# Side-chain edits in a minibinder against a Caudoviricetes tail assembly chaperone

The target was a tail assembly chaperone from unclassified Caudoviricetes.

Target sequence: MASRFKDFGSPAADKTVPLTFRLYGEDFHAVPSIQGKTLMGLVAESSAEDPGESAKMVLGFFDKVLLAESLVRFNELIDSKDKIVPAETLAEIVGWLVEEYSGRPEEQRED

Starting binder: SDEDIDFKAFIAKLAIQLIKMLRKTKGSSERKKRVIKRLFDLAMRLAKRIGNEELISMAEEAMS

The predicted pose of the binder on its target:
Amino acid sequence: MASRFKDFGSPAADKTVPLTFRLYGEDFHAVPSIQGKTLMGLVAESSAEDPGESAKMVLGFFDKVLLAESLVRFNELIDSKDKIVPAETLAEIVGWLVEEYSGRPEEQRED
Amino acid sequence: SDEDIDFKAFIAKLAIQLIKMLRKTKGSSERKKRVIKRLFDLAMRLAKRIGNEELISMAEEAMS
Repeated sequence: MASRFKDFGSPAADKTVPLTFRLYGEDFHAVPSIQGKTLMGLVAESSAEDPGESAKMVLGFFDKVLLAESLVRFNELIDSKDKIVPAETLAEIVGWLVEEYSGRPEEQRED
Repeated sequence: SDEDIDFKAFIAKLAIQLIKMLRKTKGSSERKKRVIKRLFDLAMRLAKRIGNEELISMAEEAMS
């Protein structure tokens, strides 16, 4: 009698290059892909209705996806009194990262 | 797959939360409007692909 079995595949080998974005002339590096457990944790945190929770979710996202050195520099930049990073810039960066992580399965890159 | 559905649902929820956050910020700029539209299109595309009517409704509500 055959046992019940399903192979959920193999990791995507060609997704090893970190994502890079540039903000105010400085490059920041993010993990090439994001763990499902990490996303599930962020979803659980995002179920709150409080506007403060939306900001916490955004910052938590960067905490999970930026490589360690980039995370330190990013936090220094967004806390800076000299260079203001507007909320729409942060939202734009998050939007780009999540689109890259989603894999746009029916589209080629248009850039 | 169920993992792909959960991932797309999370991304749509994140996009919806970003829309809500941006709409509460002071001011109205063309850049803000453009970012909001991109987030809305993303949320709608993903919600429709996974067939999640609740997320579609949430995205539409965030824009109203």

All structures and outcomes were computational predictions, and none was measured by experiment.

## Round 1. Position 14

Leu14→Glu, in the binder's first helix, ranked worse than the starting design, which remained the parent sequence. Neither version could be placed reliably on the target, so no contact explained the cost of exchanging a hydrophobic side chain for a charged one.

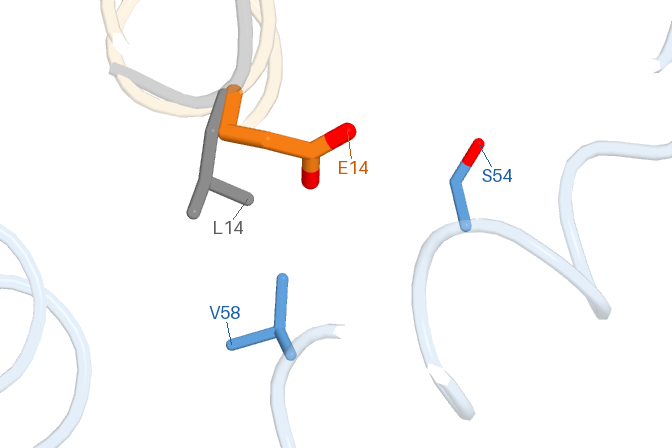
Leu14→Glu with target Ser54 and Val58, the old binder laid onto the new pose; old side chains are gray, new ones orange and target residues blue. The close-ups each come from a single predicted structure, whose polar contacts are dashed; the discussion ignores those that don't recur across predictions.

## Round 2. Position 22

Leu22→Ile left the ranking about level and was not kept. The edit moved the branch point of a first-helix side chain while preserving its size and hydrophobicity, and the binder's placement stayed uncertain.

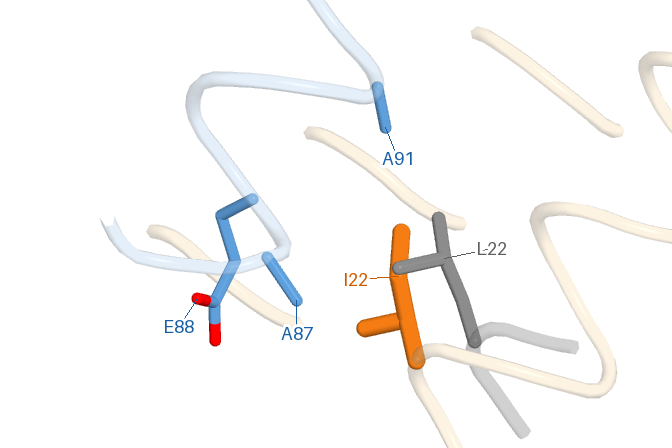
Leu22→Ile with target Ala87, Glu88 and Ala91.

## Round 3. Position 42

Leu42→Pro, in the binder's second helix, also ranked much like the parent sequence and was dropped. Proline usually disrupts helices, but with neither design convincingly docked, the tie said little about tolerance for it.

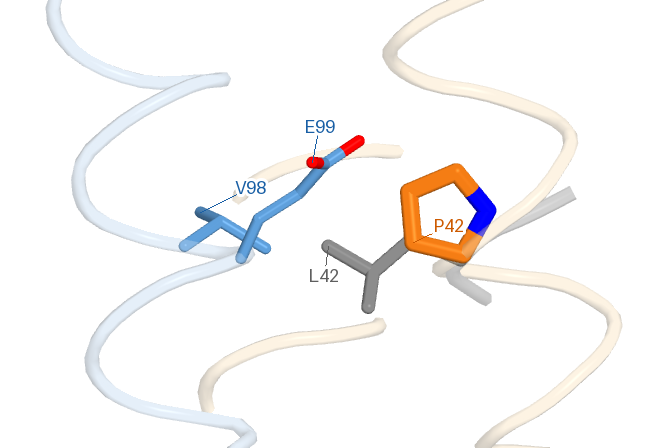
Leu42→Pro with target Val98 and Glu99.

## Round 4. Position 22

With Leu22→Tyr the design ranked worse. Tyrosine brought a bulky ring and a hydroxyl, but there was still no dependable binding geometry from which to read a cause.

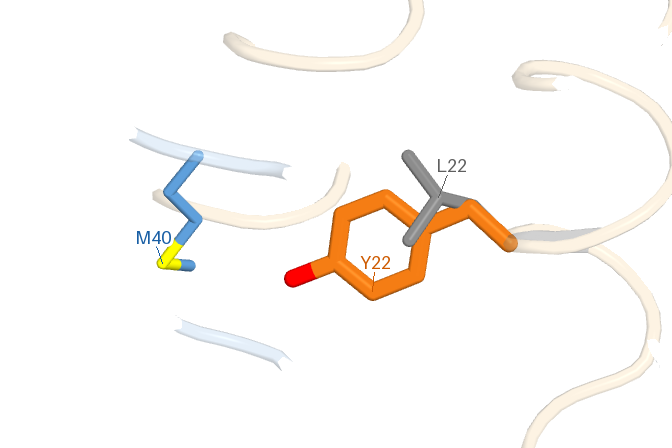
Leu22→Tyr with target Met40, the old binder laid onto the new pose.

## Round 5. Positions 15 and 21

Ala15→Met/Met21→Ile ranked far better and became the parent sequence. The binder now had a well-defined pose, with its first helix against the target: Met15 rested on target Val98, and Ile21 on target Ser54. The longer methionine may have added hydrophobic contact, and the stiffer isoleucine may have fitted more snugly, but neither edit could be credited alone.

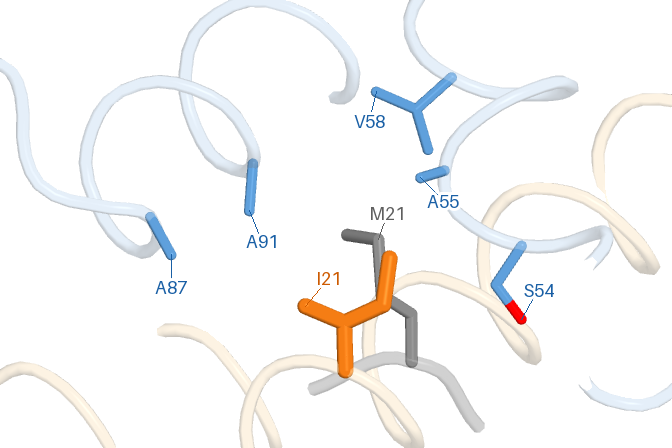
Met21→Ile with target Ser54, Ala55, Val58, Ala87 and Ala91.

## Round 6. Position 14

Leu14→Tyr ranked far worse. In the parent sequence, Leu14 nestled among target Met57, Val58, Phe61 and Val94, a hydrophobic pocket well suited to leucine. With tyrosine the pose became unreliable, suggesting that the ring, its hydroxyl or both could not be accommodated.

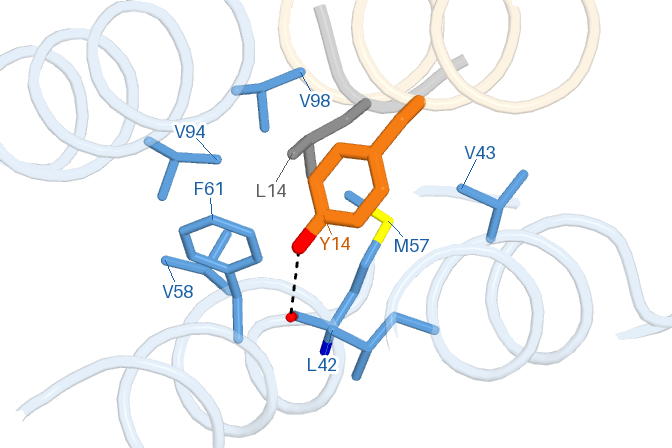
Leu14→Tyr with target Met57, Val58, Phe61 and Val94.

## Round 7. Position 14

Leu14→Phe likewise ranked far worse, and the defined pose was again lost. Because phenylalanine lacks the hydroxyl, ring size or shape was the likelier problem for both aromatics. Taken with the earlier glutamate, this implied a pocket requiring both nonpolar character and a close fit.

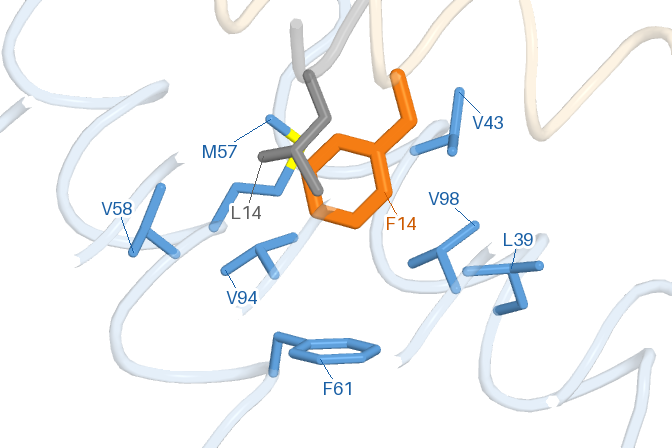
Leu14→Phe with target Met57, Val58, Phe61 and Val94.

## Round 8. Position 42

Leu42→Asn ranked worse and was discarded. The binder's leucine had only grazed target Val98 and Glu99, whereas asparagine hydrogen-bonded to Glu99. Binder Lys13 also gained contact with target Ser46 and Met57, including a hydrogen bond to the Ser46 backbone. These gains did not explain the decline; asparagine's low helix propensity may have outweighed them, although the undocked proline variant offered no support for this.

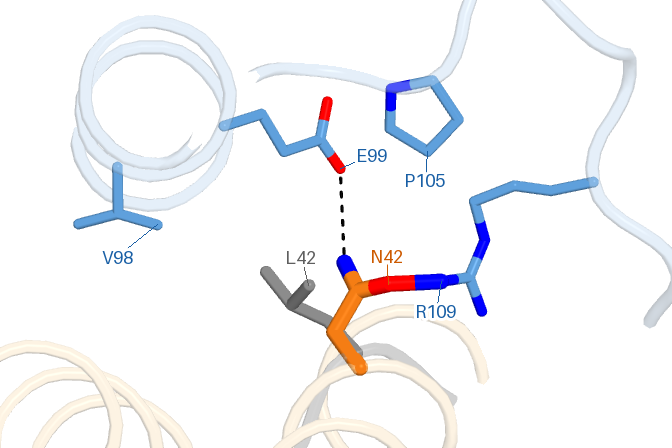
Leu42→Asn with target Val98 and Glu99.

## Round 9. Positions 6 and 21

The pair Asp6→Tyr/Ile21→Gln ranked worse than the parent sequence. Tyr6 only brushed target Val43, as aspartate had, and Gln21 kept isoleucine's contact with target Ser54. The contacts thus gave no explanation, and the loss could not be assigned to either edit.

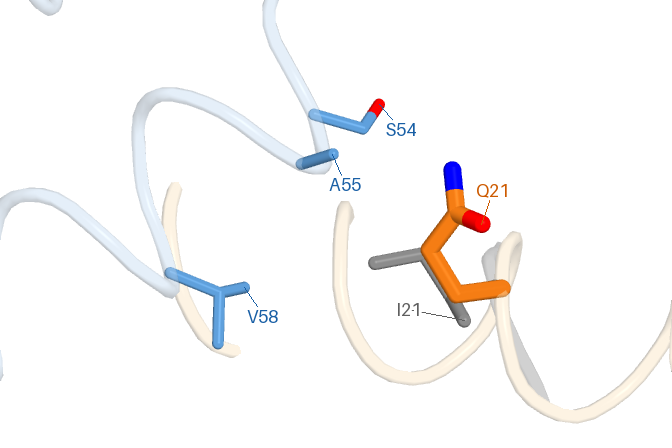
Ile21→Gln with target Ser54, Ala55 and Val58.

## Round 10. Position 7

Phe7→Arg produced a design that ranked far worse. Near the start of the first helix, Phe7 had lain against target Ile34, Leu39, Tyr101 and Ser102; with arginine, the binder had no trustworthy placement. This largely nonpolar patch probably depended on a hydrophobic ring that a flexible, charged side chain could not replace.

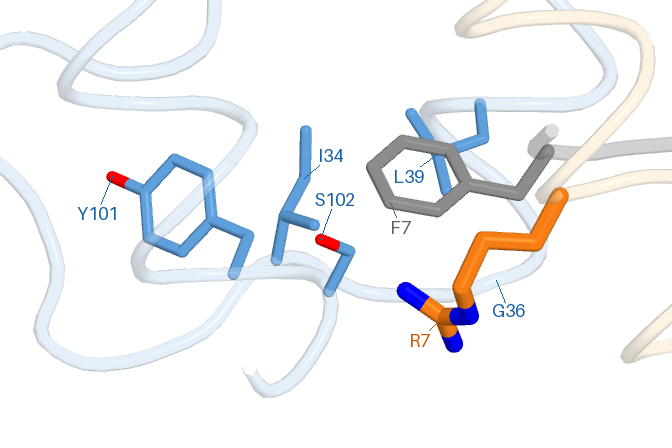
Phe7→Arg with target Ile34, Leu39, Tyr101 and Ser102.

## Round 11. Position 6

Asp6→Leu ranked better and was carried forward. A marginal contact with target Val43 became close packing, and binder Lys13 gained contact with target Ser46. Leucine plausibly suited the valine better than a carboxylate did. The earlier tyrosine had only skimmed Val43, so bulk alone appeared insufficient to make this contact.

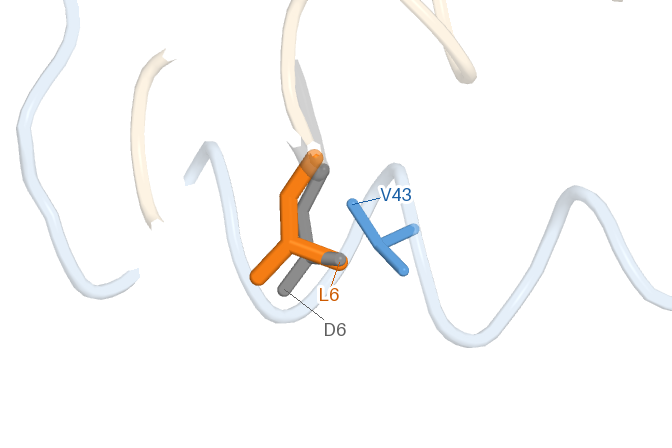
Asp6→Leu with target Val43.

## Round 12. Position 17

Gln17→Ala ranked better and entered the parent sequence. Glutamine had both leaned on target Ser54 and hydrogen-bonded to it. Alanine kept the packing without the bond, and binder Lys13 lost its contact with target Ser46. A small, helix-favoring residue may have sat more comfortably against Ser54, while an exposed hydrogen bond, competing with water, may have been worth little.

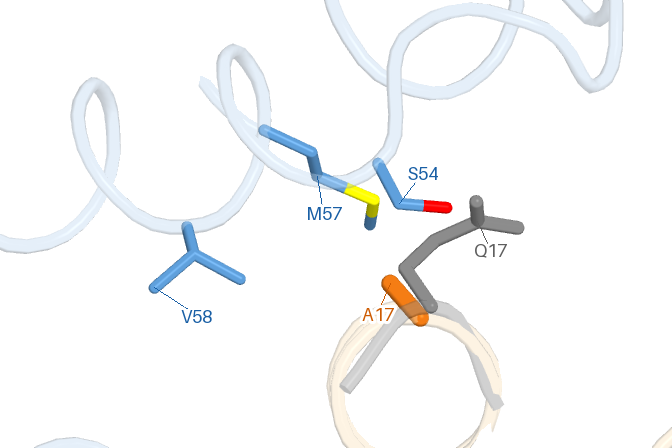
Gln17→Ala with target Ser54, Met57 and Val58.

## Round 13. Position 10

Phe10→Tyr made no appreciable difference to the ranking, and phenylalanine was retained. Both rings lay against target Leu42, Ser46, Met57 and Phe61. This site evidently had room for a hydroxyl but did not reward it.

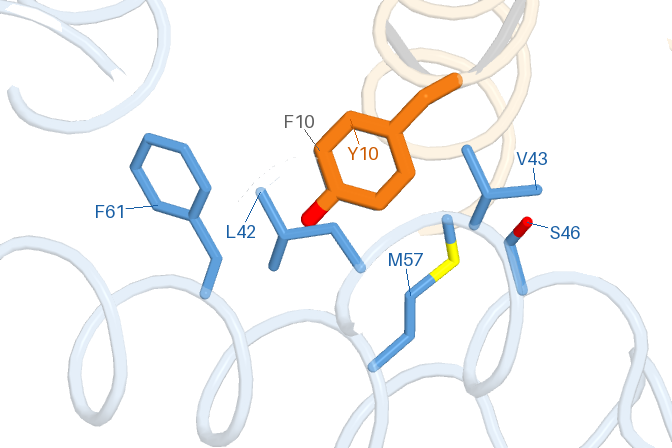
Phe10→Tyr with target Leu42, Ser46, Met57 and Phe61.

## Round 14. Position 18

Leu18→Ala ranked worse. Leucine had filled the space beside target Val58, Ala91 and Val94, whereas alanine scarcely reached the first two and lost the third. New contacts from binder Met15 to target Gly95, and from binder Leu22 to target Ala91, apparently did not make up for the missing hydrophobic volume.

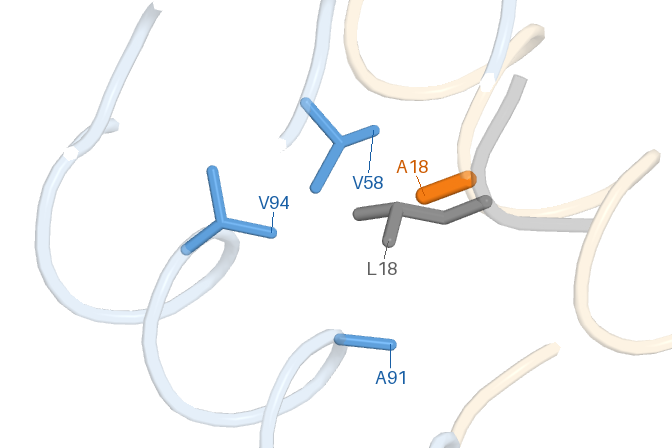
Leu18→Ala with target Val58, Ala91 and Val94.

## Round 15. Positions 11 and 20

Ile11→Leu/Lys20→Ile ranked about level with the parent sequence and was not adopted. Leu11 preserved the packing on target Val98, and Ile20 was as peripheral to target Pro51 and Ser54 as lysine had been. Binder Met15 settled against target Val94 and Gly95, and binder Leu42 against Gly95, without evident benefit.

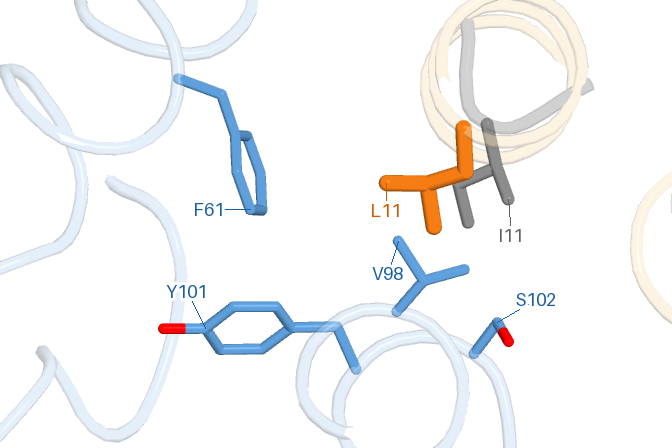
Ile11→Leu with target Phe61, Val98, Tyr101 and Ser102.

## Round 16. Positions 15 and 17

Met15→Glu/Ala17→Asn ranked far worse. Methionine had lightly touched target Val94 and Val98, and glutamate kept only a slight contact with Val98. Asn17 stayed against target Ser54 and restored a hydrogen bond to it, while binder Lys13 gained contact with target Met57. A charge beside the valines or a larger polar residue at 17 could each have been costly, but their effects were not separated.

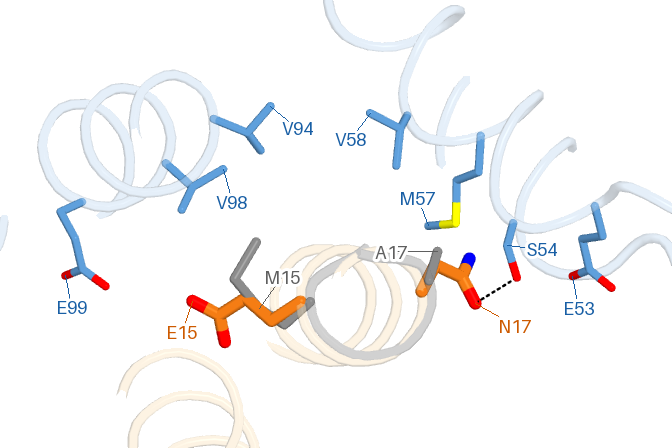
Met15→Glu/Ala17→Asn with target Ser54, Val94 and Val98.

## Round 17. Position 24

Lys24→Ser left the ranking essentially unchanged and was not kept. Neither side chain made lasting contact with the target, which probably explained why length and charge mattered little at this first-helix position.

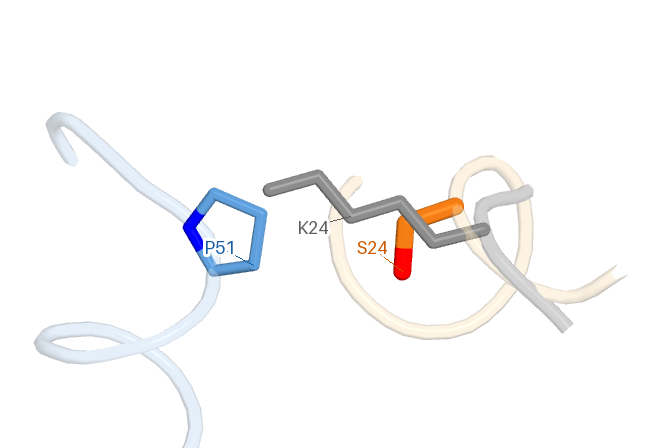
Lys24→Ser with target Pro51.

## The resulting design and the target's preferences

The best design carried Asp6→Leu/Ala15→Met/Gln17→Ala/Met21→Ile. It ranked far better than the start and had a confidently predicted interface.

Final binder: SDEDILFKAFIAKLMIALIKILRKTKGSSERKKRVIKRLFDLAMRLAKRIGNEELISMAEEAMS

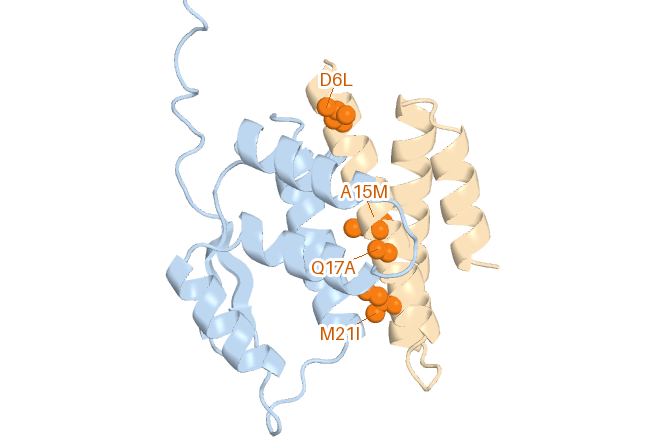
The whole final complex, with the target pale blue, the binder pale orange and side chains that differ from the start as orange spheres.

The predictions favored a hydrophobic face on the binder's first helix, with each side chain matched to its site. Phe7 covered target Ile34, Leu39 and Tyr101, and position 10 accepted phenylalanine or tyrosine against target Leu42, Ser46, Met57 and Phe61. Leu14 fitted among target Met57, Val58, Phe61 and Val94, while Leu18 supplied the bulk to reach target Val58, Ala91 and Val94.

Around this core, the predictions favored leucine at binder position 6 against target Val43, an aliphatic residue at 11 against target Val98, and alanine at 17 against target Ser54. Met15 and Ile21 were supported only as a pair. In the second helix, binder Arg31 formed a hydrogen bond with target Thr89 and a salt bridge with target Glu92, and binder Glu54 in the third helix lay near the like-charged target Glu49; neither binder position was tested.

The predictions disfavored arginine at binder position 7, aromatic rings or glutamate at 14, and shortening Leu18 to alanine. Added hydrogen bonds to target Ser54 or Glu99 did not accompany better rankings, and close nonpolar fit was the better guide to predicted binding.